Researcher: The target is a response regulator transcription factor from Alphaproteobacteria, possibly just one domain: MASLSAREREVLEGLLAGGSNKTIARDLDISPRTVEAHRARIMERLGTHSLPELVQIAVAAGLQIKQQSG

The starting binder is a nanobody, numbered sequentially along its chain: QVQLVESGGGSAQPGGSLRLSCAVSGSISGAVTLGWFRQAPGKQRELVARIIIPNGGTNYADSVKGRFTISRDNGWNTVYLQSNSLKPEDSAVYYCNVNSFRGGSVDLIDYWGQGTQVTVSS

Where do they meet?

Modeller: Every structure and outcome here is computed, and none is measured. The binder covers a largely helical surface. Its Val32 in CDR1, Ile52 and Pro54 in CDR2, and Phe101, Val106 and Leu108 in CDR3 rest on a nonpolar patch including target Leu12, Leu46 and Ile57. Around this, binder Arg50 pairs with target Glu44, binder Asp107 pairs with target Arg9, and binder Asn55 hydrogen-bonds to target Glu53. This design is the current lead as we begin.

Researcher: If the G104Q, S105M, D110I mutant were made, would it lose grip on the target?

Modeller: Yes, its predicted grip loosens. In CDR3, Gly104 and Ser105 only graze target Leu63, while Asp110 forms a backbone hydrogen bond with target Met1. The mutant has no reliable placement, so its contacts are unknown and no single substitution can be blamed.

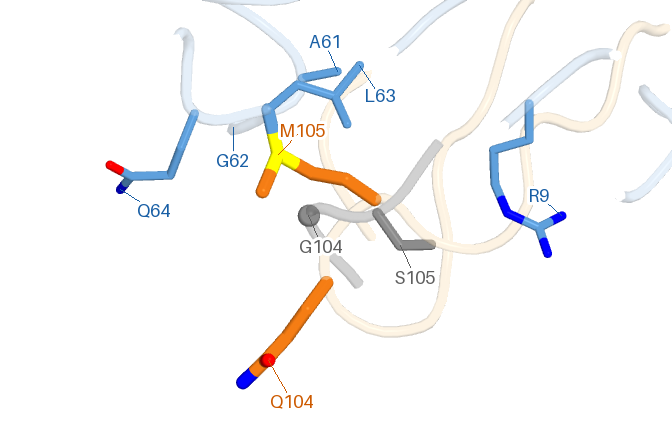
G104Q and S105M near target Gly62 and Leu63, with old side chains gray, new ones orange and target residues blue. These views use one predicted model apiece and draw its polar contacts as dashes; the text follows the consensus of the predictions, so the two can differ.

Researcher: How does F101R compare with the current lead in affinity?

Modeller: It is predicted to fall short. Binder Phe101 nestles among target Leu12, Leu46, Ala61 and Leu63, and with arginine no trustworthy complex emerges. A charged group probably suits these greasy surroundings poorly.

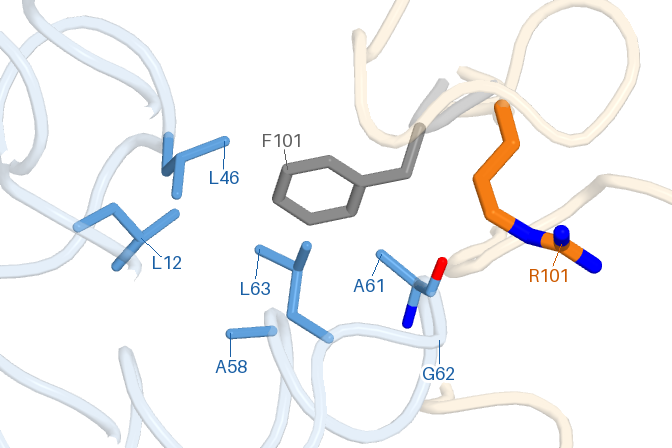
F101R with target Leu12, Leu46, Ala61 and Leu63.

Researcher: Do A31M, L108M and Y111V together damage the interface?

Modeller: Yes, predicted binding suffers. Binder Leu108 lies against target Leu4 and Leu46, whereas binder Ala31 skims target Ala61 and binder Tyr111 has no lasting contact. Replacing the well-seated leucine is a plausible cause, but the mutant's position is too uncertain to tell.

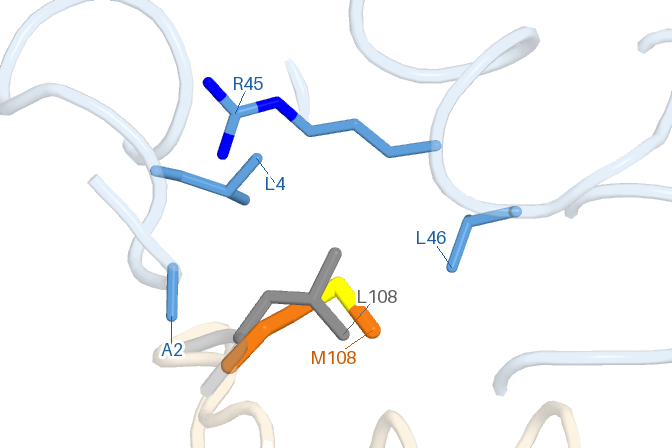
L108M with target Leu4, Arg45 and Leu46.

Researcher: Would G30A, I52L and L108V loosen the grip?

Modeller: Yes, the modelled grip weakens, again without a dependable arrangement. Binder Gly30 just brushes target Ala61, but binder Ile52 sits against target Gly47 and Ile57, and binder Leu108 is shortened. These substitutions keep nonpolar character while altering shape, which may matter at fitted contacts.

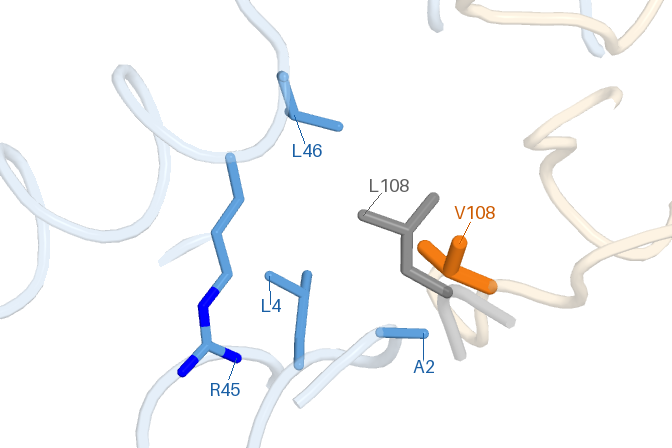
L108V with target Leu4, Arg45 and Leu46.

Researcher: How does N99Y compare with the current lead?

Modeller: Its predicted affinity is lower. Asn99 in CDR3 makes only glancing contact with target Arg45. The tyrosine mutant cannot be placed with confidence, so contacts offer no explanation.

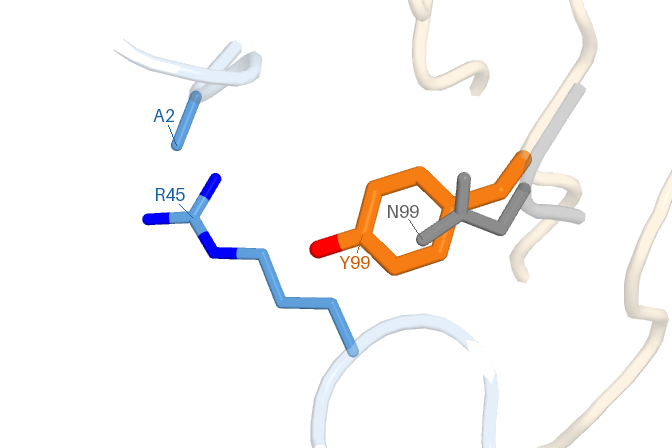
N99Y with target Ala2 and Arg45.

Researcher: Does P54Y damage the interface?

Modeller: No, binding is expected to hold about level. Binder Pro54 rests on target Ile57 and Ala60. Tyrosine lies along target Glu53, Gln56 and Ile57 and hydrogen-bonds to Gln56, while binder Leu108 gains target Arg45. Losing the Ala60 contact may offset these gains, and the current lead stays.

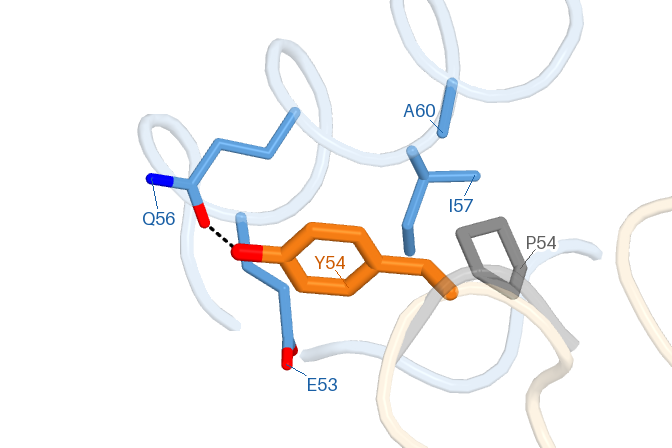
P54Y with target Glu53, Gln56, Ile57 and Ala60.

Researcher: Would a mutant with T33N, G57R and S105T lose grip?

Modeller: No, its predicted grip tightens, and it becomes the current lead. Binder Thr33 only grazes target Leu46, but asparagine hydrogen-bonds to that residue's backbone. Binder Gly57 has no steady partner, whereas arginine hydrogen-bonds to the target Gly47 backbone and forms a salt bridge with target Glu53. Binder position 105 still skims target Leu63, and binder Pro54 adds target Gln56. The new polar links probably help, though no substitution is isolated.

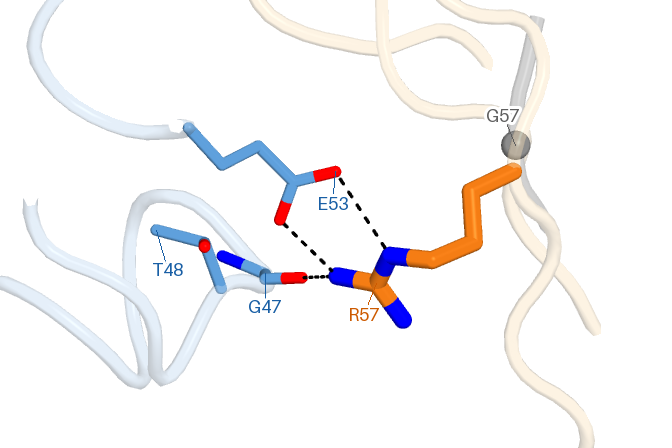
G57R with target Gly47, Thr48 and Glu53.

Researcher: Where do N33F, R57K and V106L leave affinity against the current lead?

Modeller: Predicted affinity falls, and no convincing complex forms. Phenylalanine lacks the amide of binder Asn33, and lysine keeps the charge of binder Arg57 but offers fewer hydrogen-bonding options. Leucine also enlarges binder Val106, which fits against target Arg9, Leu12 and Glu13. Any of these could contribute.

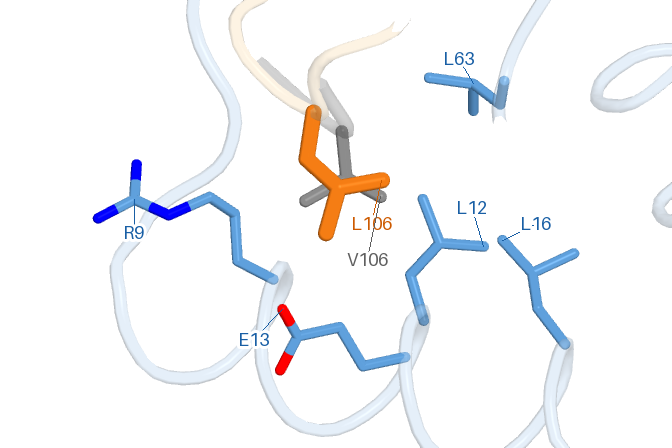
V106L with target Arg9, Leu12 and Glu13.

Researcher: Does N59S harm the interface?

Modeller: No, modelled binding is about the same. Asn59 in CDR2 only brushes target Gly47, and serine makes no steady contact, so little seems to be at stake. The current lead keeps asparagine.

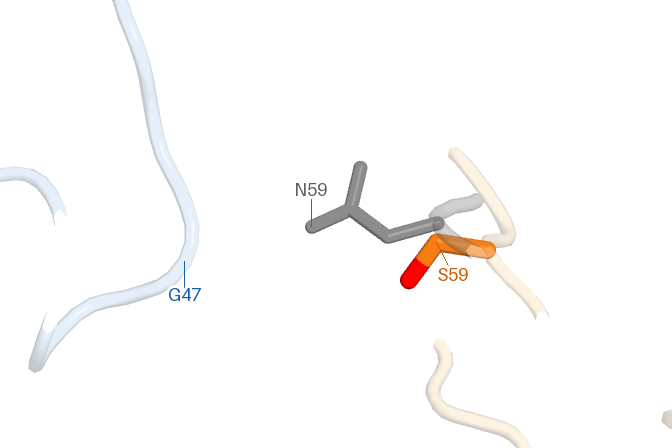
N59S with target Gly47.

Researcher: If P54Y were made in the current lead, would it lose grip?

Modeller: No, its computed grip tightens, and tyrosine is carried forward. Binder Pro54 touches target Gln56, Ile57 and Ala60; the ring keeps Gln56 and, this time, Ala60. In CDR3, Leu108 gains contact and a backbone hydrogen bond with target Ser3, and Ile109 settles against target Ala2. Since P54Y was neutral earlier, its benefit appears to depend on the substitutions now around it.

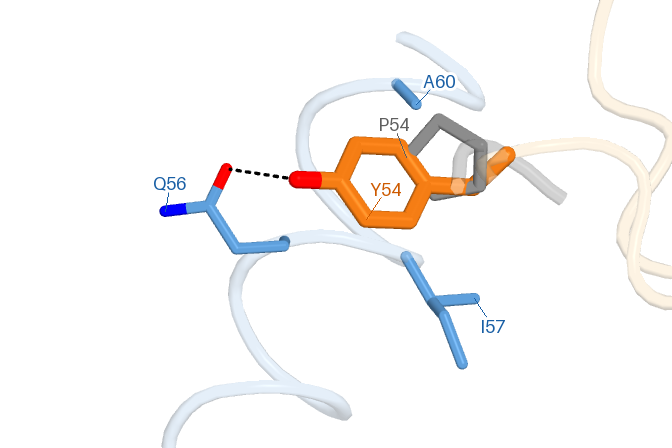
P54Y with target Gln56, Ile57 and Ala60.

Researcher: And how does N99Y compare on this background?

Modeller: It is predicted to outperform the current lead, and replaces it. Binder Asn99 grazes target Ser3, Arg45 and Leu46, whereas tyrosine lies firmly against Ser3 and Arg45. Binder Asn33 also regains its bond to the target Leu46 backbone. Given tyrosine's earlier setback, the intervening substitutions may position CDR3 so that the ring fits.

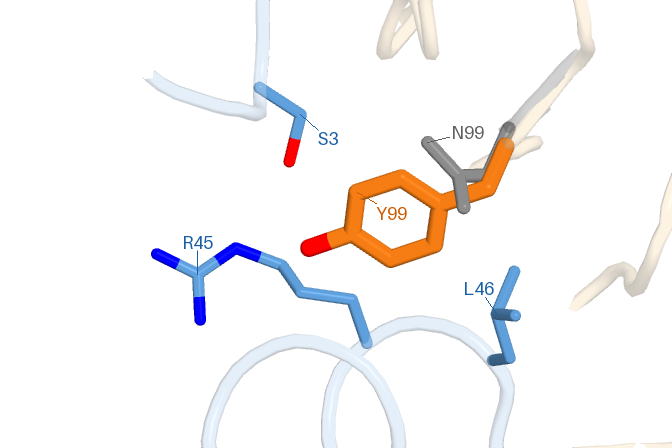
N99Y with target Ser3, Arg45 and Leu46.

Researcher: Does D107N damage the interface?

Modeller: Yes, predicted binding suffers badly. Binder Asp107 by now leans on target Arg9 without a salt bridge; asparagine keeps that contact and adds a hydrogen bond. Binder Phe101 trades target Leu46 for Ala58, binder Tyr99 gains Leu46, and binder Asp110 pairs with target Arg45. Losing charge near Arg9 or shifting Phe101 might cost something, but the contacts do not explain so large a drop.

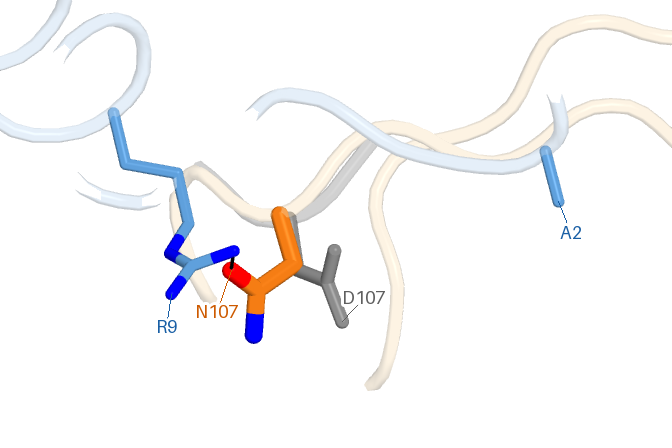
D107N with target Ala2 and Arg9.

Researcher: Would R50L, I52M and R57N loosen the grip?

Modeller: Yes, a looser grip is predicted. Binder Arg50 hydrogen-bonds to the target Glu44 backbone and touches Gly47, while leucine merely skims Arg45. Asparagine at binder position 57 loses the links to target Gly47 and Glu53. Binder Met52 keeps isoleucine's contacts and adds target Leu46. Binder Asn33, Phe37 and Asn97 pick up contacts with target Arg45, but binder Phe101 loses target Leu12 and Leu46. The polar and nonpolar losses probably outweigh the gains.

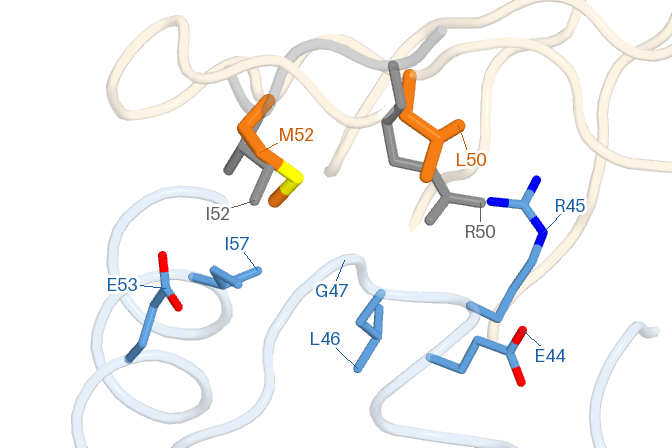
R50L and I52M with target Glu44, Arg45, Leu46, Gly47 and Ile57.

Researcher: How does the V32F, Y99W, I109V mutant compare with the current lead?

Modeller: It falls short in the predictions. Binder Phe32 retains valine's partners, target Leu46 and Ile57. Binder Trp99 keeps target Arg45 but swaps Ser3 for Ala2, and shortening binder Ile109 loses its hold on target Met1 and Ala2. Binder Tyr54 gains a hydrogen bond to target Gln56, yet binder Asn33, Phe101 and Leu108 lose target Arg45, Leu12 and Leu46, respectively. The bulkier rings may displace their neighbours.

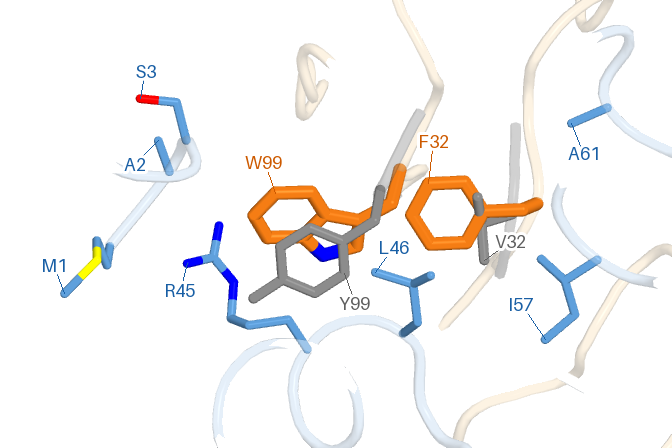
V32F and Y99W with target Ala2, Ser3, Arg45, Leu46 and Ile57.

Researcher: Do N33T, L34M and I109V damage the interface?

Modeller: Yes, modelled binding is far weaker. Binder Asn33 hydrogen-bonds to the backbone of target Arg45 and Leu46, whereas threonine just grazes Leu46. Binder position 34 has no steady target contact either way, and binder Val109 again misses target Met1 and Ala2. Binder Tyr99 gains a bond to the target Ala2 backbone, while binder Arg50 loses target Gly47. The shorter side chains at 33 and 109 are the likeliest causes.

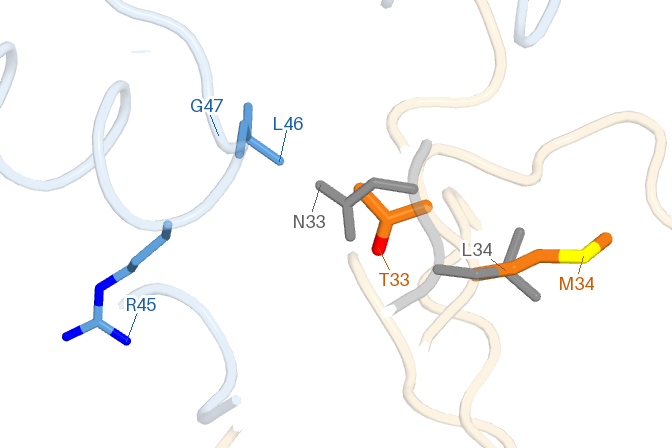
N33T and L34M with target Arg45, Leu46 and Gly47.

Researcher: Would I28T, A31I and D107N together lose grip?

Modeller: No, the predicted grip tightens, making this the current lead. Binder position 28 stays clear of the target, position 31 still brushes target Ala61, and position 107 still leans on target Arg9. D107N alone was far worse, so one or both CDR1 substitutions apparently change its effect or outweigh it. The contacts do not reveal how.

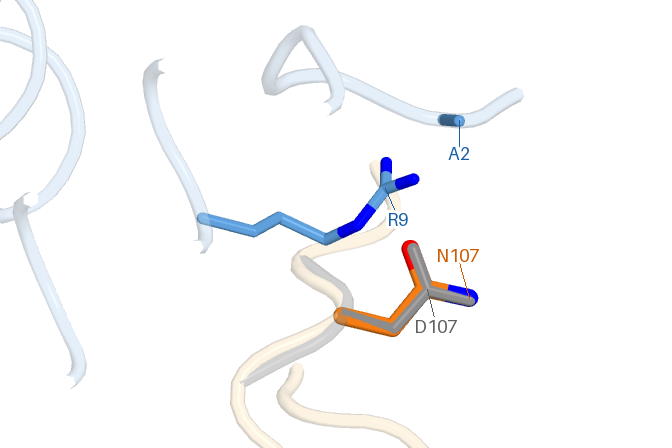
D107N with target Ala2 and Arg9.

Researcher: Which design is best overall?

Modeller: That last mutant, carrying I28T, A31I, T33N, P54Y, G57R, N99Y, S105T and D107N. Its predicted binding is far better than the starting design's, with moderate confidence in the interface. Its sequence is: QVQLVESGGGSAQPGGSLRLSCAVSGSTSGIVNLGWFRQAPGKQRELVARIIIYNGRTNYADSVKGRFTISRDNGWNTVYLQSNSLKPEDSAVYYCNVYSFRGGTVNLIDYWGQGTQVTVSS

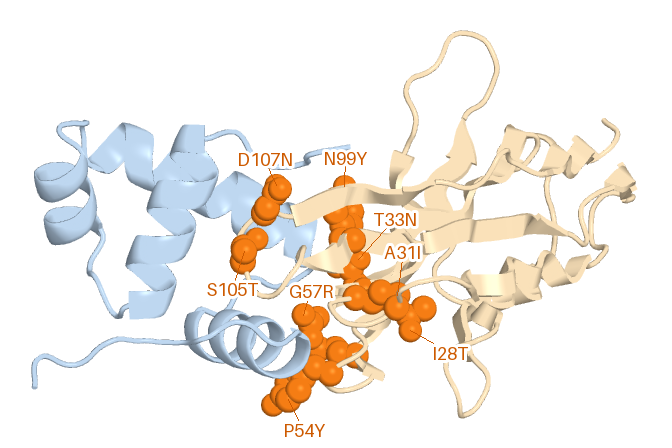
The final complex, with the target pale blue, the binder pale orange and side chains that differ from the start as orange spheres.

Researcher: What does this target want from a binder?

Modeller: The predictions favor fitted nonpolar side chains, with binder Val32, Ile52, Phe101, Val106 and Leu108 covering the patch around target Leu12, Leu46 and Ile57, and binder Ile109 reaching target Met1 and Ala2. They also favor hydrogen-bond donors, binder Asn33, Arg50 and Arg57, facing the target backbone from Glu44 to Gly47, with binder Asn55 and Arg57 engaging target Glu53. Tyrosines at binder positions 54 and 99 suit target Gln56 and Ala60, and Ser3 and Arg45, respectively, but help only once other substitutions are present.

The predictions argue against arginine at binder position 101 and against D107N without its CDR1 companions. They also disfavor shortening binder residues 33, 108 or 109, or replacing the arginines at 50 and 57, though that evidence comes only from combined substitutions.